Mutating a minibinder against an IclR-ED domain-containing protein

The target is an IclR-ED domain-containing protein from Hydrogenophaga sp.

Target sequence: MLRALVEATVESAAYHVRQGRDRLCLYRVDSPHPVRDHARVGDLLPLGKGAGGRVLVAFDPELSEWERRDRVHYARVRADGYEALVGDRHSEIAGISVPVFRKTGELAAALTLTMPAHRYDERYVKNVLAAARELGSQLP

Starting binder: PSLYELMEMALAKAQEIARIRRYRERLRRRAARGEGGGSAEEDREAAREEAEVQARYNEVQELLDSL

Here is the predicted structure of the unmutated complex.
């Protein structure tokens, strides 16, 4: 499933969940490009950084404290249904992240496609959205 | 196993990896301050534990990739 997303875009995909004040990567498929994002399963990153962290904040009602600090931004993310950031964690990194919702409608995770900024392509948003919907349809 | 079951297994292993890495970081900080006699040995033991958990995670990853 993440493999199909990576095959279609040739960029790295990762699945993150909230863990306290961080996000935890629990599954990823690496781009075959030698120049790629090198985050690892088990990495913890602050929720306030990166497309994945912003998606988790935007769609998790328990994280309203972070939302209050940047309310306009998170309202836009919720309205769009995704976050796309060029130069977020690092000036050379871009990410597209979408929420993964369980069948119940509860937020399960953020699915993030990460690439070097110079390879950013907004057309990949559709691929990530489709993958997230397929993933969520299999989560009770 | 279902996708959900595999994701739960992956979560458990990823959490273990994160915990071990945090412990290893603490050991390295102690060694840098000269306070931890035997910290290098403890770090090597934790590295073996991390590698073992990583190997078990890789088995889950292979199954996830096959879905």
């Amino acid at each position: 499933m993440l493999r199909a997303l990576v095959e279609a875009t040739v960029e790295s995909a990762a699945y993150h969940v909230r863990q306290g004040r961080d996000r935890l990567c629990l599954y990823r498929v690496d781009s075959p490009h030698p120049v790629r994002d090198h985050a690892r399963v088990g990495d913890l990153l602050p929720l306030g950084k990166g497309a994945g962290g912003r998606v988790l904040v935007a769609f998790d009602p328990e994280l309203s404290e972070w939302e209050r600090r940047d309310r306009v931004h998170y309202a836009r993310v919720r309205a769009d249904g995704y976050e796309a950031l060029v130069g977020d964690r690092h000036s050379e990194i871009a990410g597209i992240s979408v929420p993964v919702f369980r069948k119940t409608g509860e937020l399960a995770a953020a699915l993030t496609l990460t690439m070097p900024a110079h390879r950013y392509d907004e057309r990949y948003v559709k691929n990530v959205l489709a993958a997230a919907r397929e993933l969520g349809s299999q989560l009770p | 196993p279902s996708l959900y079951e595999l994701m739960e297994m992956a979560l458990a292993k990823a959490q273990e990896i994160a915990r071990i890495r945090r412990y290893r970081e603490r050991l390295r900080r102690r060694a840098a301050r000269g306070e931890g006699g035997g910290s290098a040995e403890e770090d090597r033991e934790a590295a073996r534990e991390e590698a073992e958990v990583q190997a078990r995670y890789n088995e889950v990853q292979e199954l996830l990739d096959s879905l």

Every structure here, and every gain, loss or tie in binding, is a computational estimate rather than a measurement.

1. The binder bearing L3I, A14Y and I17L is predicted to engage the target far less tightly than the starting design, our initial reference. The variant has no reliable modelled pose, so only the old contacts offer clues. Binder A14 lies against target L24 and L26, I17 against target G42, and L3 against target Q138. A tyrosine may not fit where an alanine sits so close, though the other mutations could contribute.

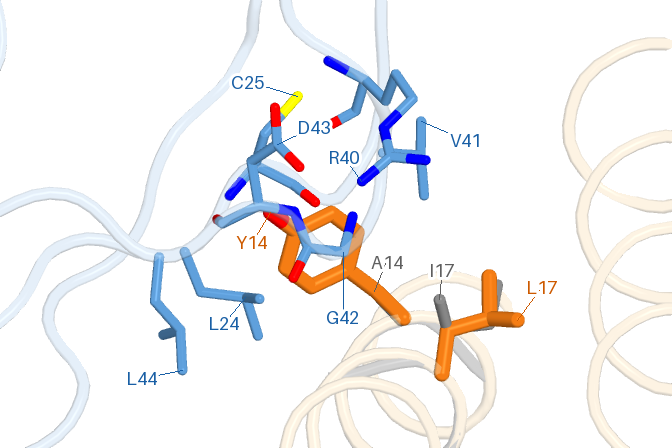
A14Y and I17L laid onto the earlier pose near target L24, V41 and G42, with old side chains gray, new ones orange and target residues blue. Only one of the repeated predictions is pictured each time, with dashes for its possible hydrogen bonds; the text follows the consensus of the predictions, so the two can differ.

2. With the reference as the baseline, L3F, R21L and Q61K keep predicted affinity about level. Binder F3 reaches beyond target Q138 to M1, L135 and L139, and K61 keeps the glutamine's contacts. L21 only grazes the target, giving up the arginine's salt bridge to target D43 and hydrogen bond to the V41 backbone. A nonpolar gain may be offsetting a polar loss. The reference stays.

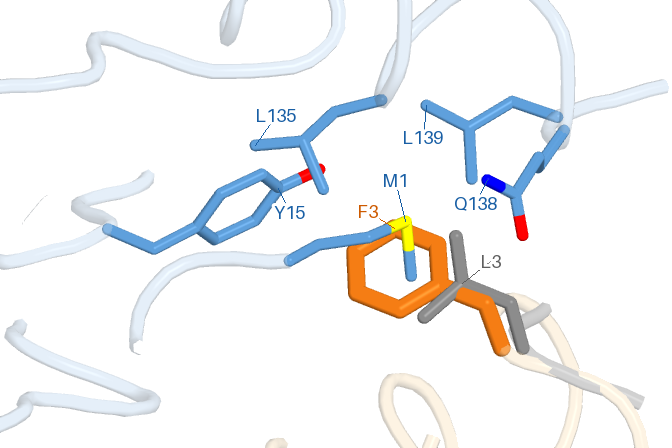
L3F with target M1, Y15, L135, Q138 and L139.

3. The predicted effect of L11E, Q61L and L67Q on binding is strongly detrimental, and no trustworthy placement emerges. Binder L11 rests on target L26, so glutamate would put a charge against a greasy surface. Leucine at 61 has no side-chain donor to replace the glutamine's hydrogen bond to the target R28 backbone. Either could matter, while L67 has little contact to lose.

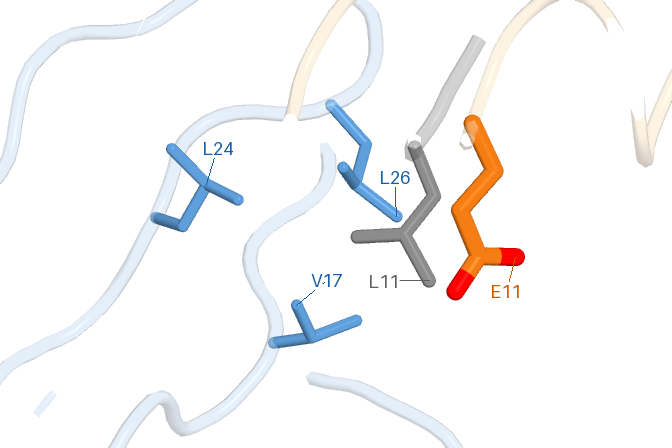
L11E beside target V17, L24 and L26.

4. For R21W, R22F and Y57K, the computed outcome for target engagement is a large loss. The variant's position is uncertain, but the reference shows what is at stake. Binder R21 pairs with target D43, R22 leans on target L44, and Y57 touches target V41 while hydrogen bonding to the L26 backbone. Tryptophan cannot form that salt bridge, and flexible lysine is probably a poor substitute for a ring that holds its hydroxyl in place.

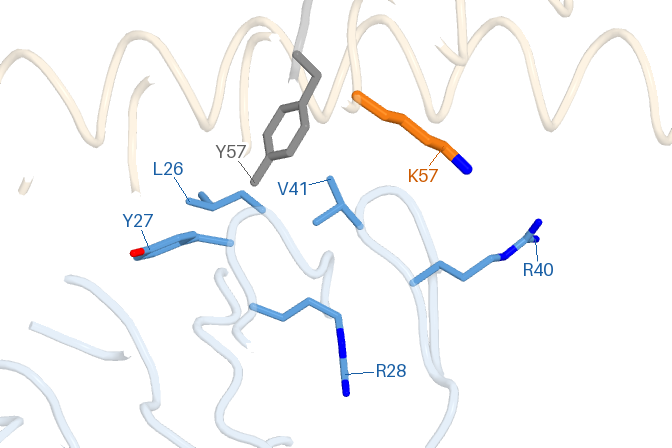
Y57K laid onto the earlier pose, near target L26, Y27, R28 and V41.

5. Following M7Y, Y57W and L64Y, the complex is predicted to be much less stable, with no dependable pose. Binder M7 nestles among target Y15, L26 and Y27, and L64 meets that same Y27 from the second helix. Rigid rings may crowd a space that methionine and leucine can adapt to. Y57W also removes the hydroxyl that can reach the target's backbone.

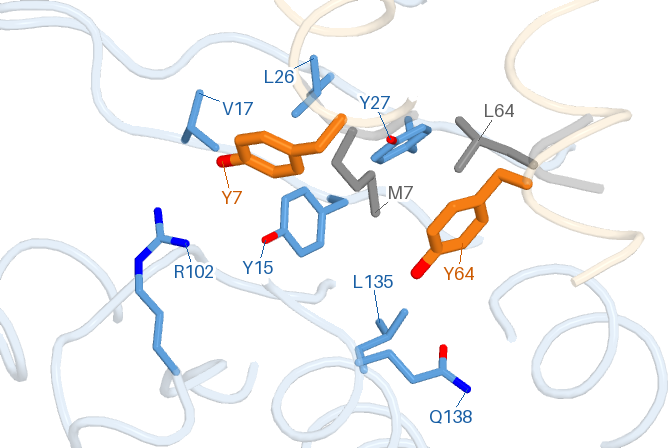
M7Y and L64Y around target Y15, L26 and Y27.

6. Should Q15R, Q61V and D65I be adopted, the target is expected to be held far more weakly. The model cannot settle on an arrangement. All the original residues make hydrogen bonds: binder Q15 to target Q19, Q61 to the target R28 backbone, and D65 to target Y27. Valine and isoleucine cannot supply side-chain hydrogen bonds, and their branching is less comfortable in a helix, which may add to the cost.

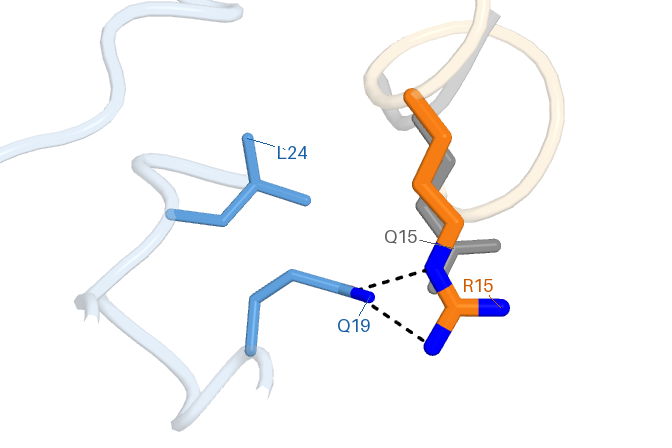
Q15R next to target Q19 and L24.

7. The binder with A18W, R21Y and Y57V is predicted to grip the target much less tightly than the reference. Its contacts cannot be read reliably. Binder A18 sits against target L44, where the largest side chain could prop the helix away from the surface. The variant also lacks the charge at 21 and the hydroxyl at 57, so crowding is only one candidate explanation.

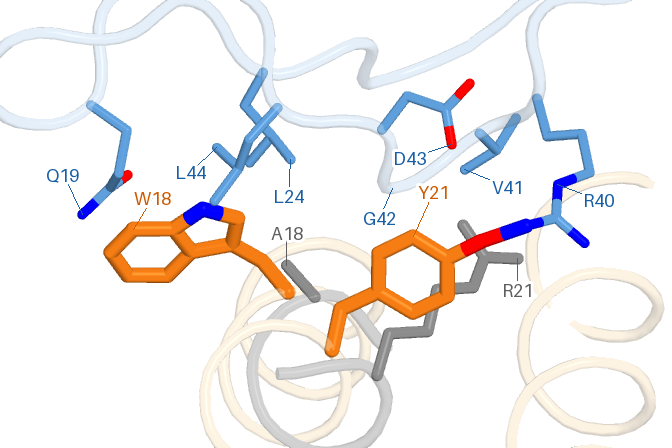
R21Y and A18W near target R40, V41, G42, D43 and L44.

8. Against the reference, L3E, Q15E and R22L sharply lower predicted affinity and leave the docking unresolved. Glutamate at binder position 3 would bring charge toward the nonpolar patch around target Q138. At 15 it keeps glutamine's shape but loses the amide donor, next to target Q19 and L24. Poorly compensated charges are a plausible cause, though the change at 22, beside target L44, cannot be separated out.

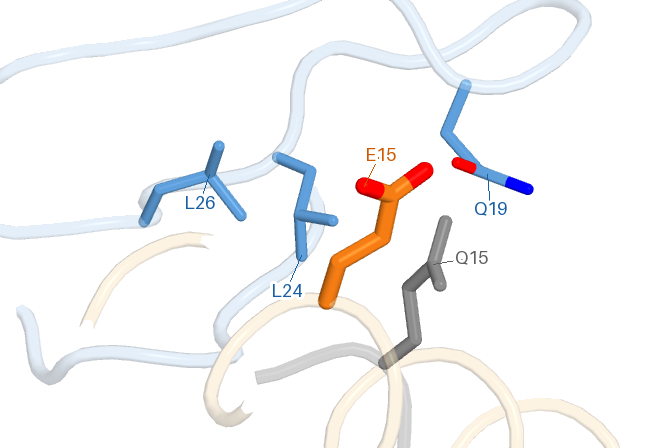
Q15E with target Q19, L24 and L26.

9. The modelled effect of L3F, E59R and L67F on binding is favorable. As in step 2, binder F3 spreads across target M1, L135, Q138 and L139, this time with binder R21 retained. F67, in the binder's tail, makes a backbone-to-backbone hydrogen bond with target M1, which leucine only brushed. R59 has no consistent contact, and binder D65 loses a backbone hydrogen bond to target R3. Wider nonpolar coverage and a better anchored tail could explain the gain. This variant becomes the reference.

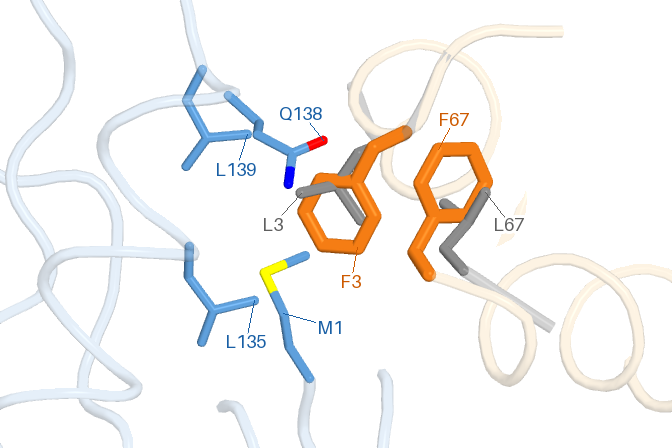
L3F and L67F with target M1, L135, Q138 and L139.

10. With I17L, R21Y and D65Y, the predicted outcome is a loss of engagement. Binder Y21 still hydrogen bonds to the target V41 backbone but cannot pair with D43. Y65 lies against target R3 and V29, yet drops the aspartate's salt bridge to R3 and keeps only a backbone hydrogen bond with Y27. L17 skims target V41 and G42. Aromatic contact apparently does not repay the lost charge pairs.

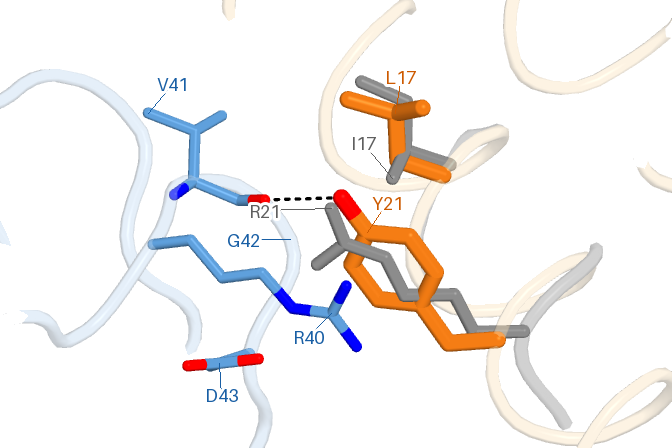
R21Y and I17L beside target R40, V41, G42 and D43.

11. After A14L, R21G and D65R, the computed complex is far less stable and has no credible geometry. Leucine adds bulk where binder A14 approaches target L24 and L26. Glycine removes the side-chain contacts at 21 and tends to loosen a helix. Arginine at 65 would face target R3 with a like charge. Any of these could be responsible.

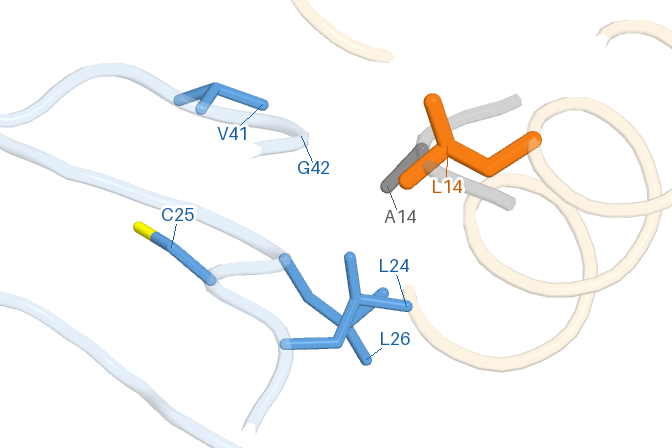
A14L among target L24, C25, L26, V41 and G42.

12. If A12P, K13L and Q61K are adopted, the target is predicted to be held more tightly. Binder K61 preserves the contact with target Y27 and the hydrogen bond to the R28 backbone, while P12 and L13 make no lasting contact. Binder A18 now reaches target G42, D65 adds a backbone hydrogen bond to target Y27, and A14 leaves target L24. The binder may be seated a little differently, but the contacts do not clearly explain the gain, and proline usually strains a helix. All three mutations carry into the new reference.

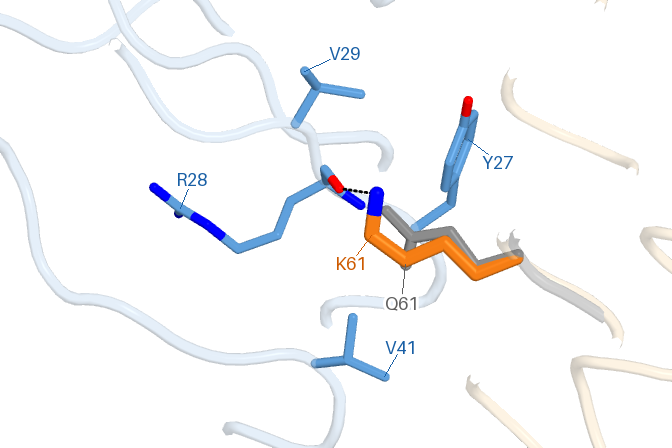
Q61K with target Y27, R28, V29 and V41.

13. The binder carrying F3R, D65L and F67I is expected to engage the target far less tightly than this reference. The new arginine hydrogen bonds to target Q138 but abandons M1, L135 and L139. Binder L65 loses the hydrogen bonds to target Y27, and I67 lets go of target M1. Binder M7 also slips off target L26. A new salt bridge from binder R22 to target D22 seems small compensation for disturbing both ends of the binder.

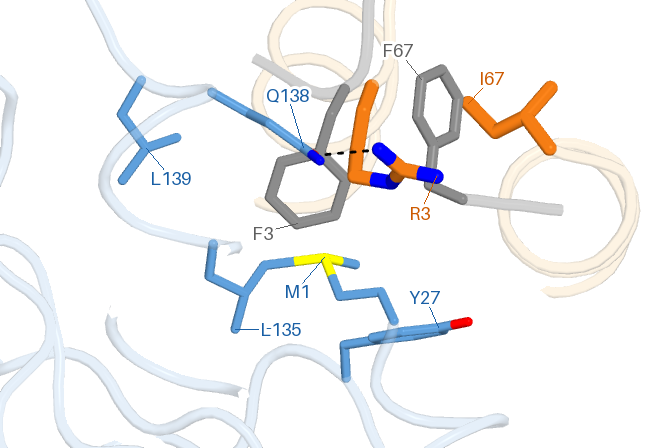
F3R and F67I near target M1, L135, Q138 and L139.

14. Relative to the reference, Y4M, A18V and D65R greatly reduce predicted affinity, and no pose is convincing. Binder Y4 covers target L139 and P140, a contact methionine might manage less well. Valine could be too wide where binder A18 meets target G42 and L44. As in step 11, arginine at 65 would replace an acid beside target R3, making repulsion a reasonable suspect.

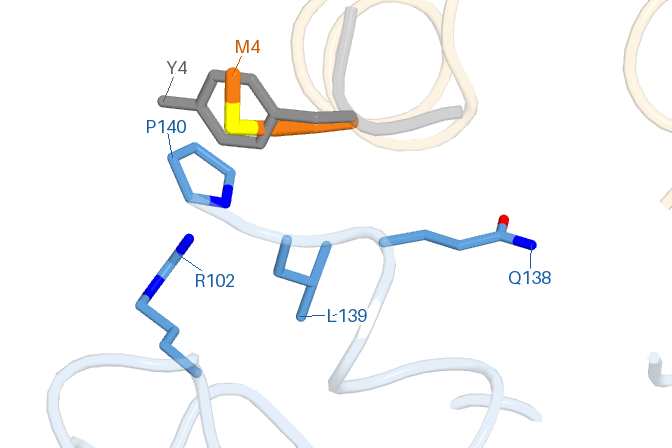
Y4M beside target R102, Q138, L139 and P140.

15. The computed effect of Y4M, Q15W and R21K is detrimental. Binder M4 keeps the contacts with target L139 and P140, which suggests it is not the whole problem in step 14. W15 touches target Q19 and L44 but loses the hydrogen bond to Q19. K21 stays positive yet makes only faint contact with target R40, V41 and D43. Arginine's longer reach and branched donor group probably matter here, beyond its charge.

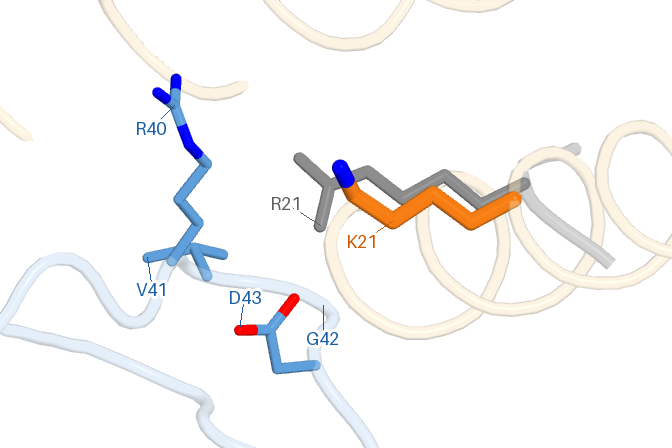
R21K with target R40, V41, G42 and D43.

16. For Q15K, R22Y and L64D, the modelled result is a loss of engagement. Binder K15 touches target Q19 without the hydrogen bond, and Y22 gives up target L44. D64 forms a salt bridge with target R3 and a hydrogen bond to Y27, but the leucine's nonpolar contact goes, and neighboring D65 loses its hold on both residues. The new acid appears to take over its neighbor's job instead of adding to it.

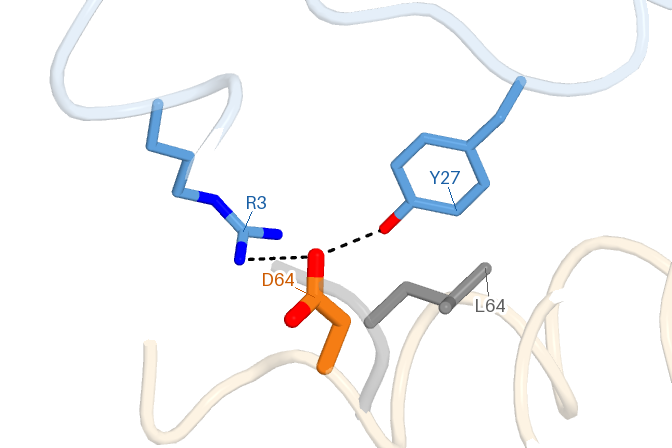
L64D between target R3 and Y27.

17. Following E50F, Y57M and K61M, the complex is predicted to be far less stable. Binder F50, like the glutamate, has no persistent target contact. M57 still touches target V41 and M61 still touches target Y27, but the hydrogen bonds to the target L26 and R28 backbones disappear. Binder M7 also loses target Y27. This suggests that nonpolar contact alone is insufficient along this strand, where backbone groups need polar partners.

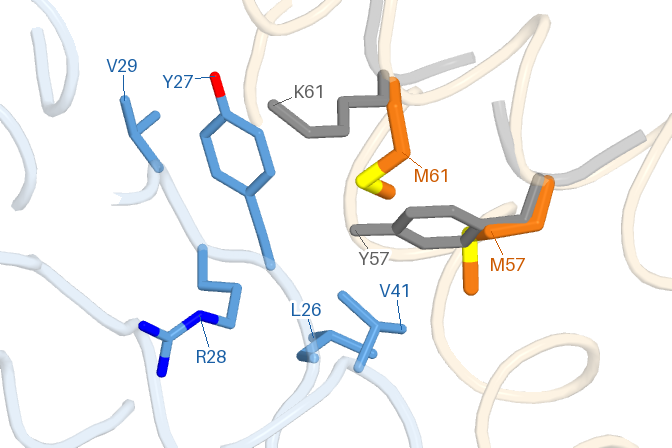
Y57M and K61M along target L26, Y27, R28, V29 and V41.

The best design overall comes from step 12 and carries L3F, A12P, K13L, E59R, Q61K and L67F. It is predicted to bind far better than the start, with a confidently modelled interface.

Final binder: PSFYELMEMALPLAQEIARIRRYRERLRRRAARGEGGGSAEEDREAAREEAEVQARYNRVKELLDSF

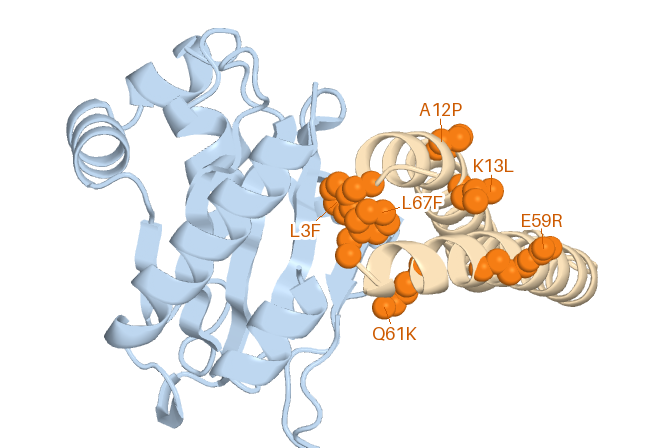
The final complex, with the target pale blue, the binder pale orange and side chains that differ from the start as orange spheres.

No mutation is tested alone, so what this target wants is an inference. The predictions favor a nonpolar face on the first helix: binder F3 on the patch of target M1, L135 and L139, Y4 over target L139 and P140, and M7 and L11 around target L26. They favor small residues at binder 14 and 18, where the helix runs close to the target.

They also favor specific polar partners: binder Q15 for target Q19, R21 for target D43 and the V41 backbone, Y57 for the target L26 backbone, and lysine or glutamine at 61 for the target R28 backbone. Near the binder's end, the preferred arrangement has L64 against target Y27, acidic D65 by target R3 and Y27, and the F67 backbone bonded to target M1.

The predictions argue against charge at binder 3 or 11, extra bulk at 7, 14 or 18, a positive residue at 65, and trading the hydrogen bonds at 57, 61 and 65 for purely nonpolar contact.